The starting design was a nanobody directed at a leucine--tRNA ligase sequence from an Oscillospiraceae bacterium, possibly a single domain of the enzyme.

Target: MTGKMACQNDWPSFDETKTAAATVEMAVQVGGKLKGTVILPADCDEETVKSAALKVEKVQKAAEGMQIVKTIYIKNRLINLIVKPQ

Starting nanobody: QVQLVESGGGLVRTGGSLRLSCAASGSISGIASAKWYRQAPGLQREWIATIYLGDYPEYASSVEGRFTGSRENEETVYLYLNNLEPEDTAVYYCEVRLEFSEDSYWGQGTQVTVSS

A model of the two together, with the target as the first chain:
């Protein structure tokens, strides 16, 4: 296991029941506008959260023809991708 | 349920300074971003600044270098207006977006008047 993930070692829950200590729901924004959410283990690093955010369909659509000039990541709360035209 | 209050406007002399504030209440998630606009009499509303949660403010060229946005906390955003000129006279508005909402919210505005 690489240190690149920077989350707890494993997902603490794999049944679909909620565990308050295992995961967090984070807002995913483009240009400050909400485009979706991701649910990940607590304390993930920015790169892990950004990778998950880029899989959100509304994020992909909002980023078409755009480049990300800044990533604002607030741990366990939100990630905001600031974009400008390519 | 979200209530947004702008404040801090007033009458100042040319060269003076003011601090505008934009405070949201009734929300748990807090302000994720705030945009500042102004509208002078007889003119269209003009975007002047965007303040994101985190450190990445953006400014219109007309105010860059004179106005500075910052955050007090999760529910309050400031706009510092420095080196004010009579042409800055306007009603200043704040539009906020919250972390988990697609909606935006506007206050009723705060008047800034700059005298010669």
């Amino acid at each position: 296991m690489t240190g690149k993930m920077a989350c707890q070692n494993d997902w603490p829950s794999f049944d679909e029941t909620k565990t308050a200590a295992a995961t967090v729901e984070m807002a995913v924004q483009v240009g400050g506008k909400l485009k979706g959410t991701v649910i990940l283990p607590a304390d993930c690093d920015e790169e892990t959260v950004k990778s998950a955010a880029l899989k959100v369909e509304k994020v992909q659509k909002a980023a078409e023809g755009m480049q990300i000039v800044k990533t604002i990541y607030i741990k366990n709360r939100l990630i905001n991708l600031i974009v400008k035209p390519q | 349920q979200v209530q947004l209050v702008e404040s801090g406007g007033g009458l100042v002399r040319t060269g003076g300074s003011l601090r505008l504030s934009c405070a949201a209440s009734g929300s748990i998630s807090g302000i994720a971003s705030a945009k500042w606009y102004r509208q002078a009499p007889g003119l269209q509303r003009e975007w002047i600044a965007t303040i994101y949660l985190g450190d990445y403010p953006e400014y219109a060229s007309s105010v860059e270098g004179r106005f500075t946005g910052s955050r007090e906390n999760e529910e309050t955003v400031y706009l510092y207006l420095n080196n004010l000129e009579p042409e800055d006279t306007a009603v200043y508005y704040c539009e906020v977006r919250l972390e988990f909402s697609e909606d935006s919210y506007w206050g009723q505005g705060t008047q800034v008047t700059v005298s010669s």

Residues are numbered sequentially along each chain, without an antibody numbering scheme. The nanobody lay mainly against the target's strands. From CDR2, Tyr52, Leu53 and Tyr56 covered a patch containing the target's Ile72, Ile74, Leu78 and Ile82. CDR3 reached the target's Glu25 to Ala27, Gln29, Lys33 and Leu34, while framework Glu74 formed a salt bridge with the target's Arg77.

All structures and binding effects described here were computed, and however plausible, none was measured. Each variant was compared with the parent sequence, the best design up to that point.

## Variant 1: S29E/E99G

The binder's Ser29, in CDR1, had no steady contact. Glu99, in CDR3, made a backbone hydrogen bond to the target's Gln29, paired with its Arg77 and rested on its Leu78. The prediction was that S29E/E99G weakened binding greatly. No reliable pose emerged, and the parent sequence was kept. Glycine may have loosened the loop and uncovered Leu78, but the added glutamate could also have been responsible.

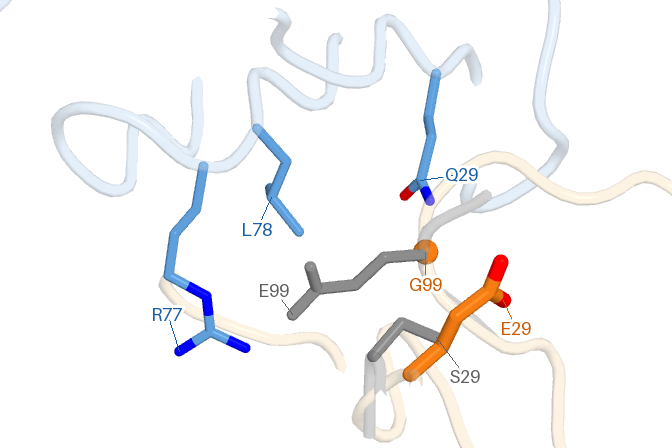
S29E/E99G laid onto the parent's pose, with old side chains in gray, new ones in orange and the target's Gln29, Arg77 and Leu78 in blue. These views use one predicted model apiece and draw its polar contacts as dashes; the description keeps to bonds found in a majority of the models.

## Variant 2: Y52V

Tyr52 of CDR2 lay against the target's Gly32, Ile72 and Ile82. The predicted effect of Y52V was much weaker binding, and the variant could not be placed with confidence. Valine is hydrophobic but short, and probably could not span the gap from the glycine loop to the isoleucines as a ring did.

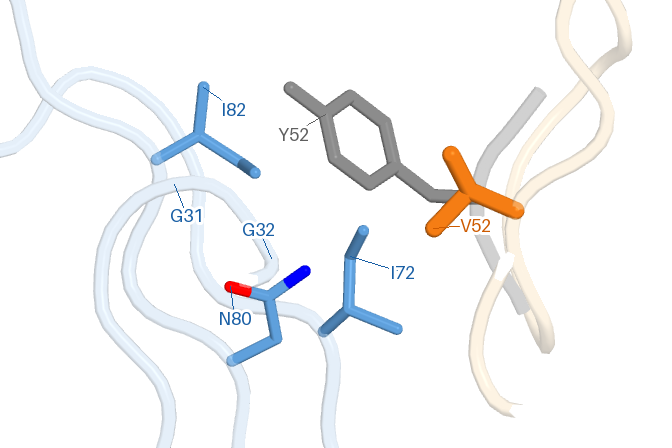
Y52V near the target's Gly31, Gly32, Ile72, Asn80 and Ile82.

## Variant 3: Y52R/Y56W

Both CDR2 tyrosines touched the target's Ile72 and Ile82, with Tyr52 also meeting its Gly32 and Tyr56 its Lys70. With Y52R/Y56W in place, the binder was predicted to hold far more loosely, in no dependable orientation. Arginine would bring charge to a nonpolar surface and tryptophan would need more room, so either might have disturbed the packing.

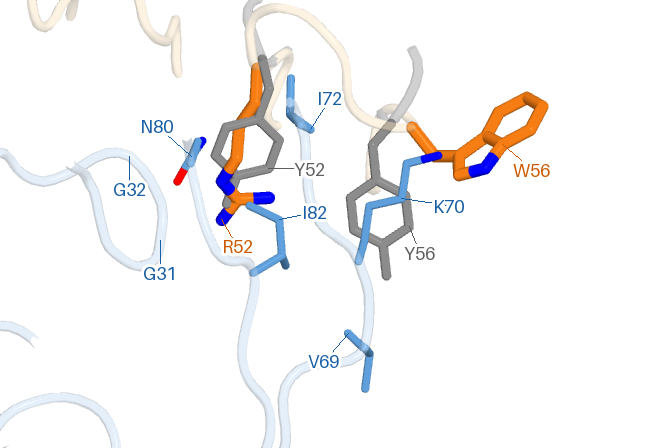
Y52R/Y56W overlaid on the parent's pose, near the target's Gly32, Lys70, Ile72 and Ile82.

## Variant 4: A32S/E58Q

Ala32 of CDR1 grazed the target's Gln29 and Leu78, and Glu58 of CDR2 grazed its Ile82. A32S/E58Q amounted to a probable severe impairment, with no trustworthy model of the complex. Such faint contacts did not explain so large a loss.

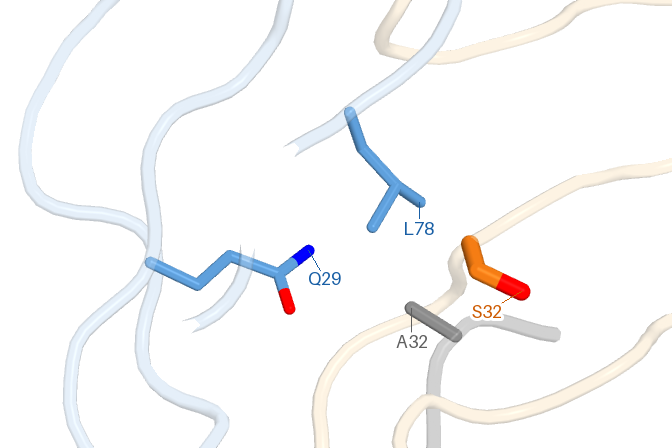
A32S beside the target's Gln29 and Leu78.

## Variant 5: S101D

Ser101 of CDR3 only brushed the target's Leu34. S101D was expected to weaken binding sharply, and the variant's position on the target was unresolved. The contacts gave no clear reason, although a further negative charge between the binder's Glu99 and Glu102 might have unsettled the loop.

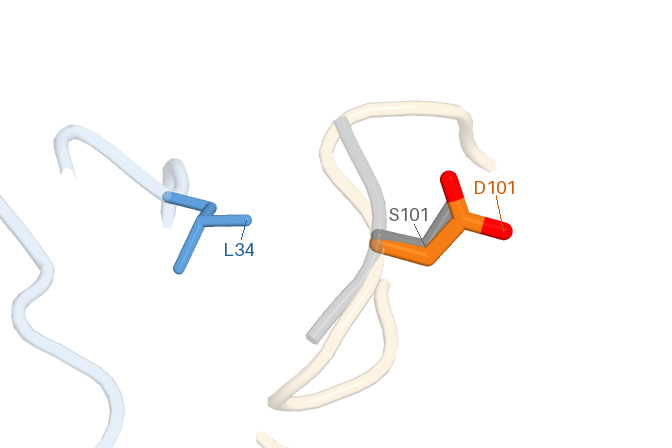
S101D superimposed on the parent's pose, beside the target's Leu34.

## Variant 6: L53D

Leu53 of CDR2 nestled against the target's Ile74 and Leu78. The predicted effect of L53D was far weaker binding, without a credible pose. Aspartate resembles leucine in branching, but burying its carboxylate against hydrocarbon would cost it its hydration with little in return.

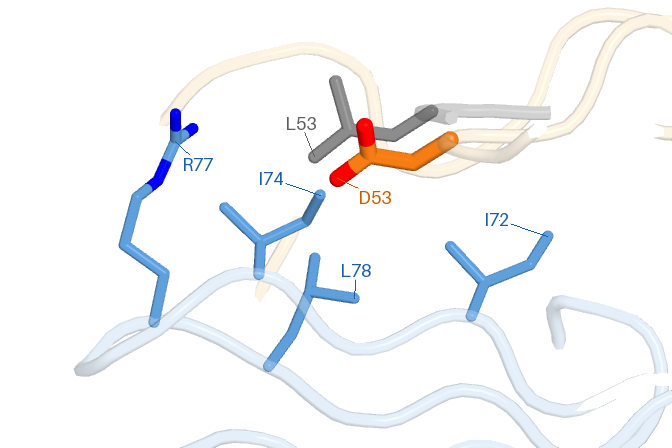
L53D laid onto the parent's pose, near the target's Ile72, Ile74, Arg77 and Leu78.

## Variant 7: F100W

Phe100 of CDR3 lay across the target's Glu25, Met26, Ala27 and Thr37. Once it carried F100W, the binder was expected to grip much more loosely, and no convincing complex was found. The larger indole may have fitted poorly on a surface that suited a plain phenyl ring.

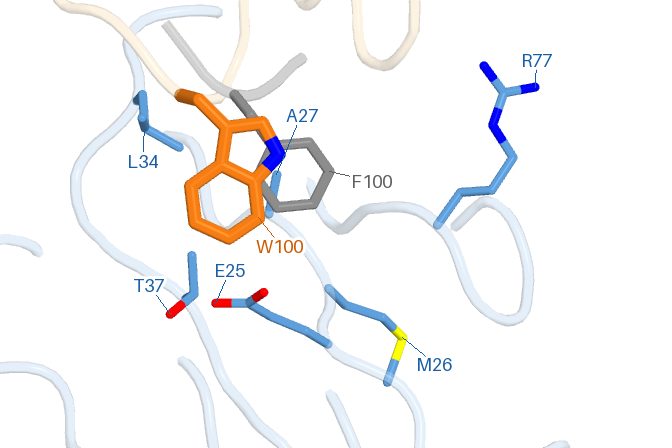
F100W overlaid on the parent's pose, near the target's Glu25, Met26, Ala27 and Thr37.

## Variant 8: G54N

Gly54 of CDR2 made only glancing contact with the target's Ile72. For G54N the forecast was a major impairment, with the binding mode left uncertain. Glycine permits backbone angles and close approaches that other residues find costly, and the turn may have depended on either.

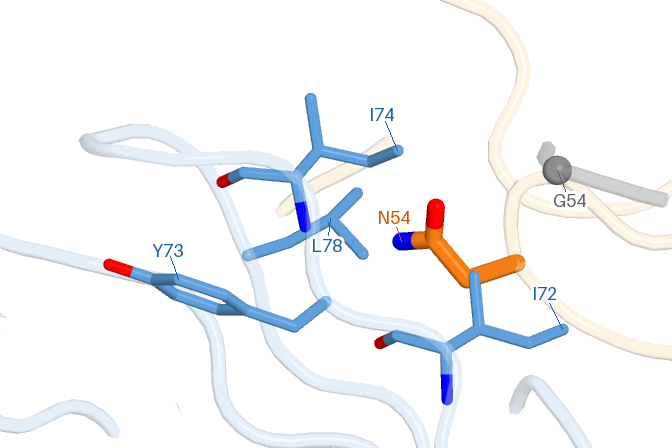
G54N superimposed on the parent's pose, near the target's Ile72, Tyr73, Ile74 and Leu78.

## Variant 9: E99D/F100Y

The binder's Glu99 engaged the target's Gln29, Arg77 and Leu78, while Phe100 covered its Glu25 to Ala27 and Thr37. The prediction was that E99D/F100Y weakened binding greatly, and no firm placement resulted. Although both mutations were conservative, aspartate offered less nonpolar surface to Leu78 and tyrosine added a hydroxyl needing space and a partner. Either could have mattered.

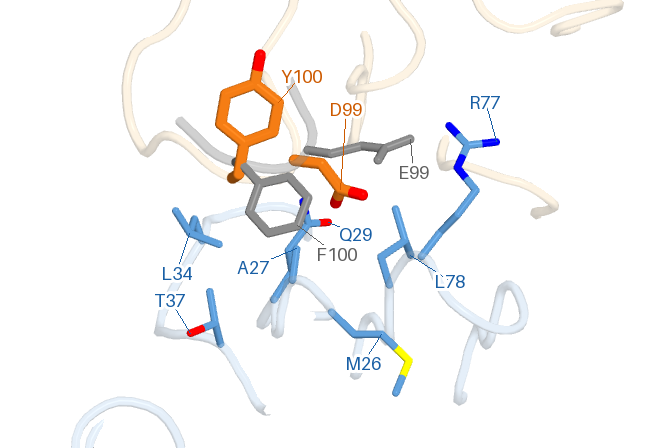
E99D/F100Y laid onto the parent's pose, near the target's Ala27, Gln29, Thr37, Arg77 and Leu78.

## Variant 10: L53W/Y56D

In CDR2, Leu53 contacted the target's Ile74 and Leu78, and Tyr56 its Lys70, Ile72 and Ile82. The computed effect of L53W/Y56D was much weaker binding, with no reliable structure. Tryptophan may have crowded its site, or aspartate, despite the nearby lysine, may have been a poor cover for the isoleucines.

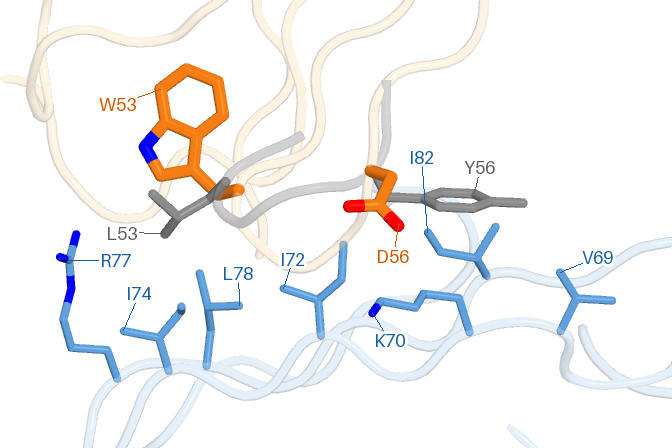
L53W/Y56D overlaid on the parent's pose, near the target's Lys70, Ile72, Ile74, Leu78 and Ile82.

## Variant 11: G54S/E99L

The binder's Gly54 skimmed the target's Ile72, and Glu99 met its Gln29, Arg77 and Leu78. With G54S/E99L, the binder was predicted to attach far more loosely and lacked a settled pose. This second replacement of Gly54 was consistent with a need for glycine, but Leu99 could also have fitted badly.

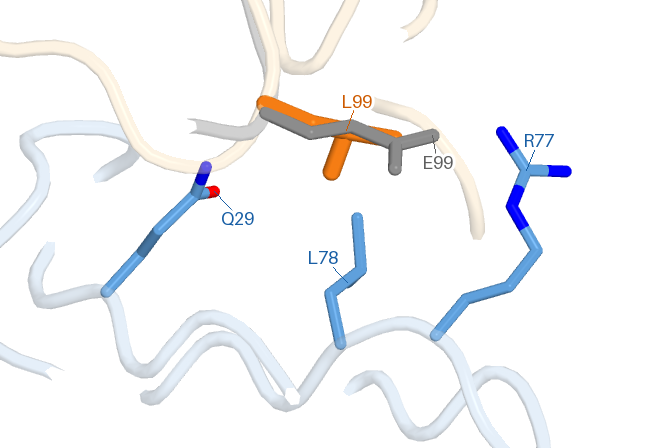
E99L superimposed on the parent's pose, beside the target's Gln29, Arg77 and Leu78.

## Variant 12: Y52T/E102Q

The binder's Tyr52 bridged the target's Gly32, Ile72 and Ile82. Glu102 of CDR3 leaned on the target's Leu34 and formed a salt bridge with its helical Lys58. Y52T/E102Q was a probable heavy impairment, and the complex could not be modelled with confidence. Removing the ring might have sufficed, as with valine, so the value of the salt bridge remained unknown.

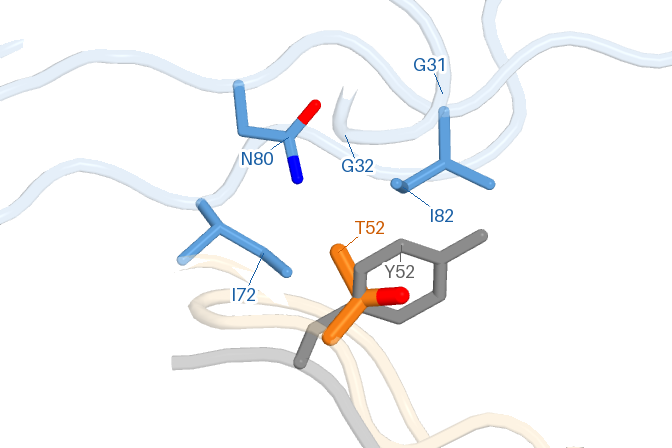
Y52T laid onto the parent's pose, near the target's Gly31, Gly32, Ile72, Asn80 and Ile82.

## Variant 13: Y52G

This mutation removed the whole side chain of the binder's Tyr52, which sat on the target's Gly32, Ile72 and Ile82. Y52G was expected to weaken binding drastically. No dependable pose remained, plausibly because nothing filled the ring's space. The parent sequence was still the starting design.

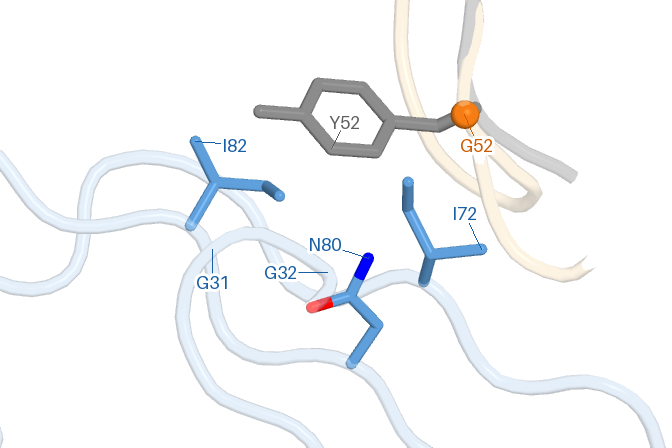
Y52G overlaid on the parent's pose, near the target's Gly31, Gly32, Ile72, Asn80 and Ile82.

## Variant 14: R97N/L98F

In CDR3, Arg97 pressed against the target's Lys33, bringing two positive charges together, and Leu98 lightly touched its Gln29. The predicted effect of R97N/L98F was stronger binding, and this variant became the parent sequence.

Asn97 still lay against Lys33, while Phe98 had no steady contact. The binder's Ser33 gained a hydrogen bond to the backbone of the target's Gly32, and Leu53 reached the target's Arg77, although Glu99 lost its backbone bond to Gln29. Relief of charge repulsion was a plausible cause, but Phe98 may have reshaped the loop, and neither mutation was tried alone.

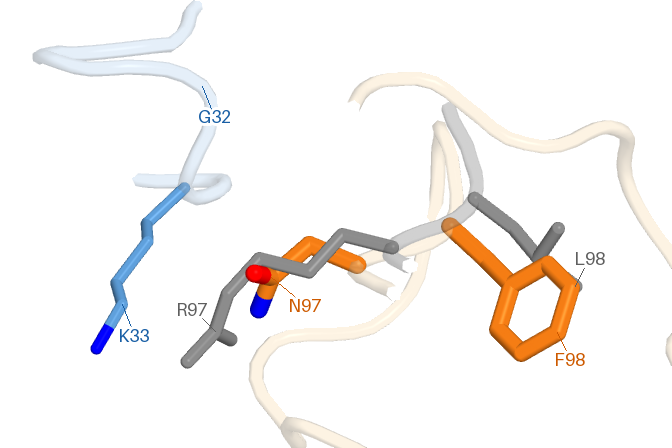
R97N/L98F near the target's Gly32 and Lys33.

## Variant 15: Y52F/S104G

The binder's Tyr52 still rested on the target's Gly32, Ile72 and Ile82, and Ser104 of CDR3 just reached its Lys33. With Y52F/S104G, the binder was predicted to hold more loosely, so the parent sequence stayed.

Phe52 kept the tyrosine's contacts and added the target's Gly31. Gly104 made no steady contact, and Asn97 slipped off Lys33. The milder loss than with other replacements at position 52 suggested that a ring preserved the fit, though the parent sequence now differed. The missing hydroxyl or a more flexible CDR3 could have accounted for the decline.

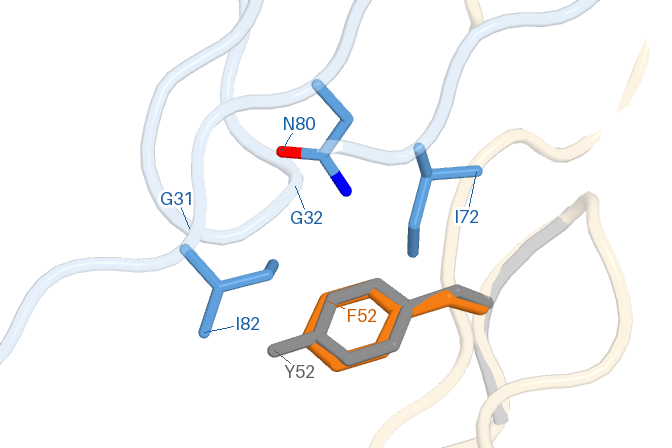
Y52F near the target's Gly31, Gly32, Ile72, Asn80 and Ile82.

## Variant 16: E99V

In the parent sequence, Glu99 lay against the target's Arg77 and Leu78 and formed a salt bridge with the arginine. E99V was a probable improvement and was carried forward.

Val99 gave up the salt bridge, stayed on Leu78 and restored the backbone hydrogen bond to the target's Gln29. The binder's Ser29 gained a backbone bond to Arg77, while the Ser33 bond to Gly32 and the Leu53 contact with Arg77 disappeared. Valine's compact, β-branched side chain may have favored an extended backbone while covering Leu78. Glycine, aspartate and leucine lack that branching, but they were tried alongside other mutations and in an earlier parent sequence.

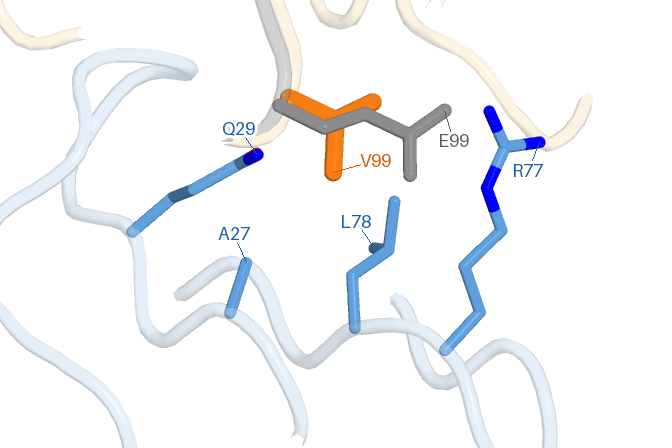
E99V near the target's Ala27, Gln29, Arg77 and Leu78.

## What the target favored

The best design carried R97N/L98F/E99V. It was predicted to bind far better than the starting design, with moderate confidence in its interface.

Final nanobody: QVQLVESGGGLVRTGGSLRLSCAASGSISGIASAKWYRQAPGLQREWIATIYLGDYPEYASSVEGRFTGSRENEETVYLYLNNLEPEDTAVYYCEVNFVFSEDSYWGQGTQVTVSS

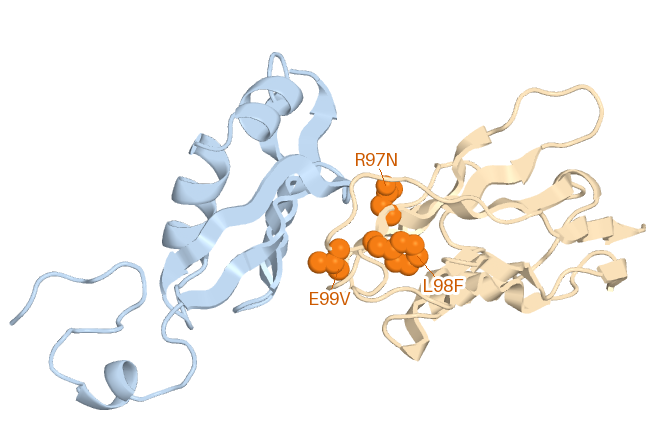
The final complex, with the target in pale blue, the binder in pale orange and side chains that differ from the start as orange spheres.

The predictions favored nonpolar cover for the target's Ile72, Ile74, Leu78 and Ile82: an aromatic ring at binder position 52, leucine at 53 and glycine at 54, with Tyr56 retained. In CDR3 they favored phenylalanine at 100 over the target's Glu25 to Ala27, compact valine at 99 on its Leu78, and neutral Asn97, accompanied by Phe98, beside its Lys33.

Polar contacts completed the modelled interface. The binder's Glu74 and Glu102 paired with the target's Arg77 and Lys58, and Lys35 bonded to the backbone of its Gly31, though none was tested alone. The salt bridge from position 99 appeared dispensable.

The predictions argued against small side chains at 52, charge on the hydrophobic patch, a larger ring at 100, aspartate at 101 and, less certainly, positive charge facing Lys33. They also counselled care at lightly touching positions, where even modest mutations brought large computed losses.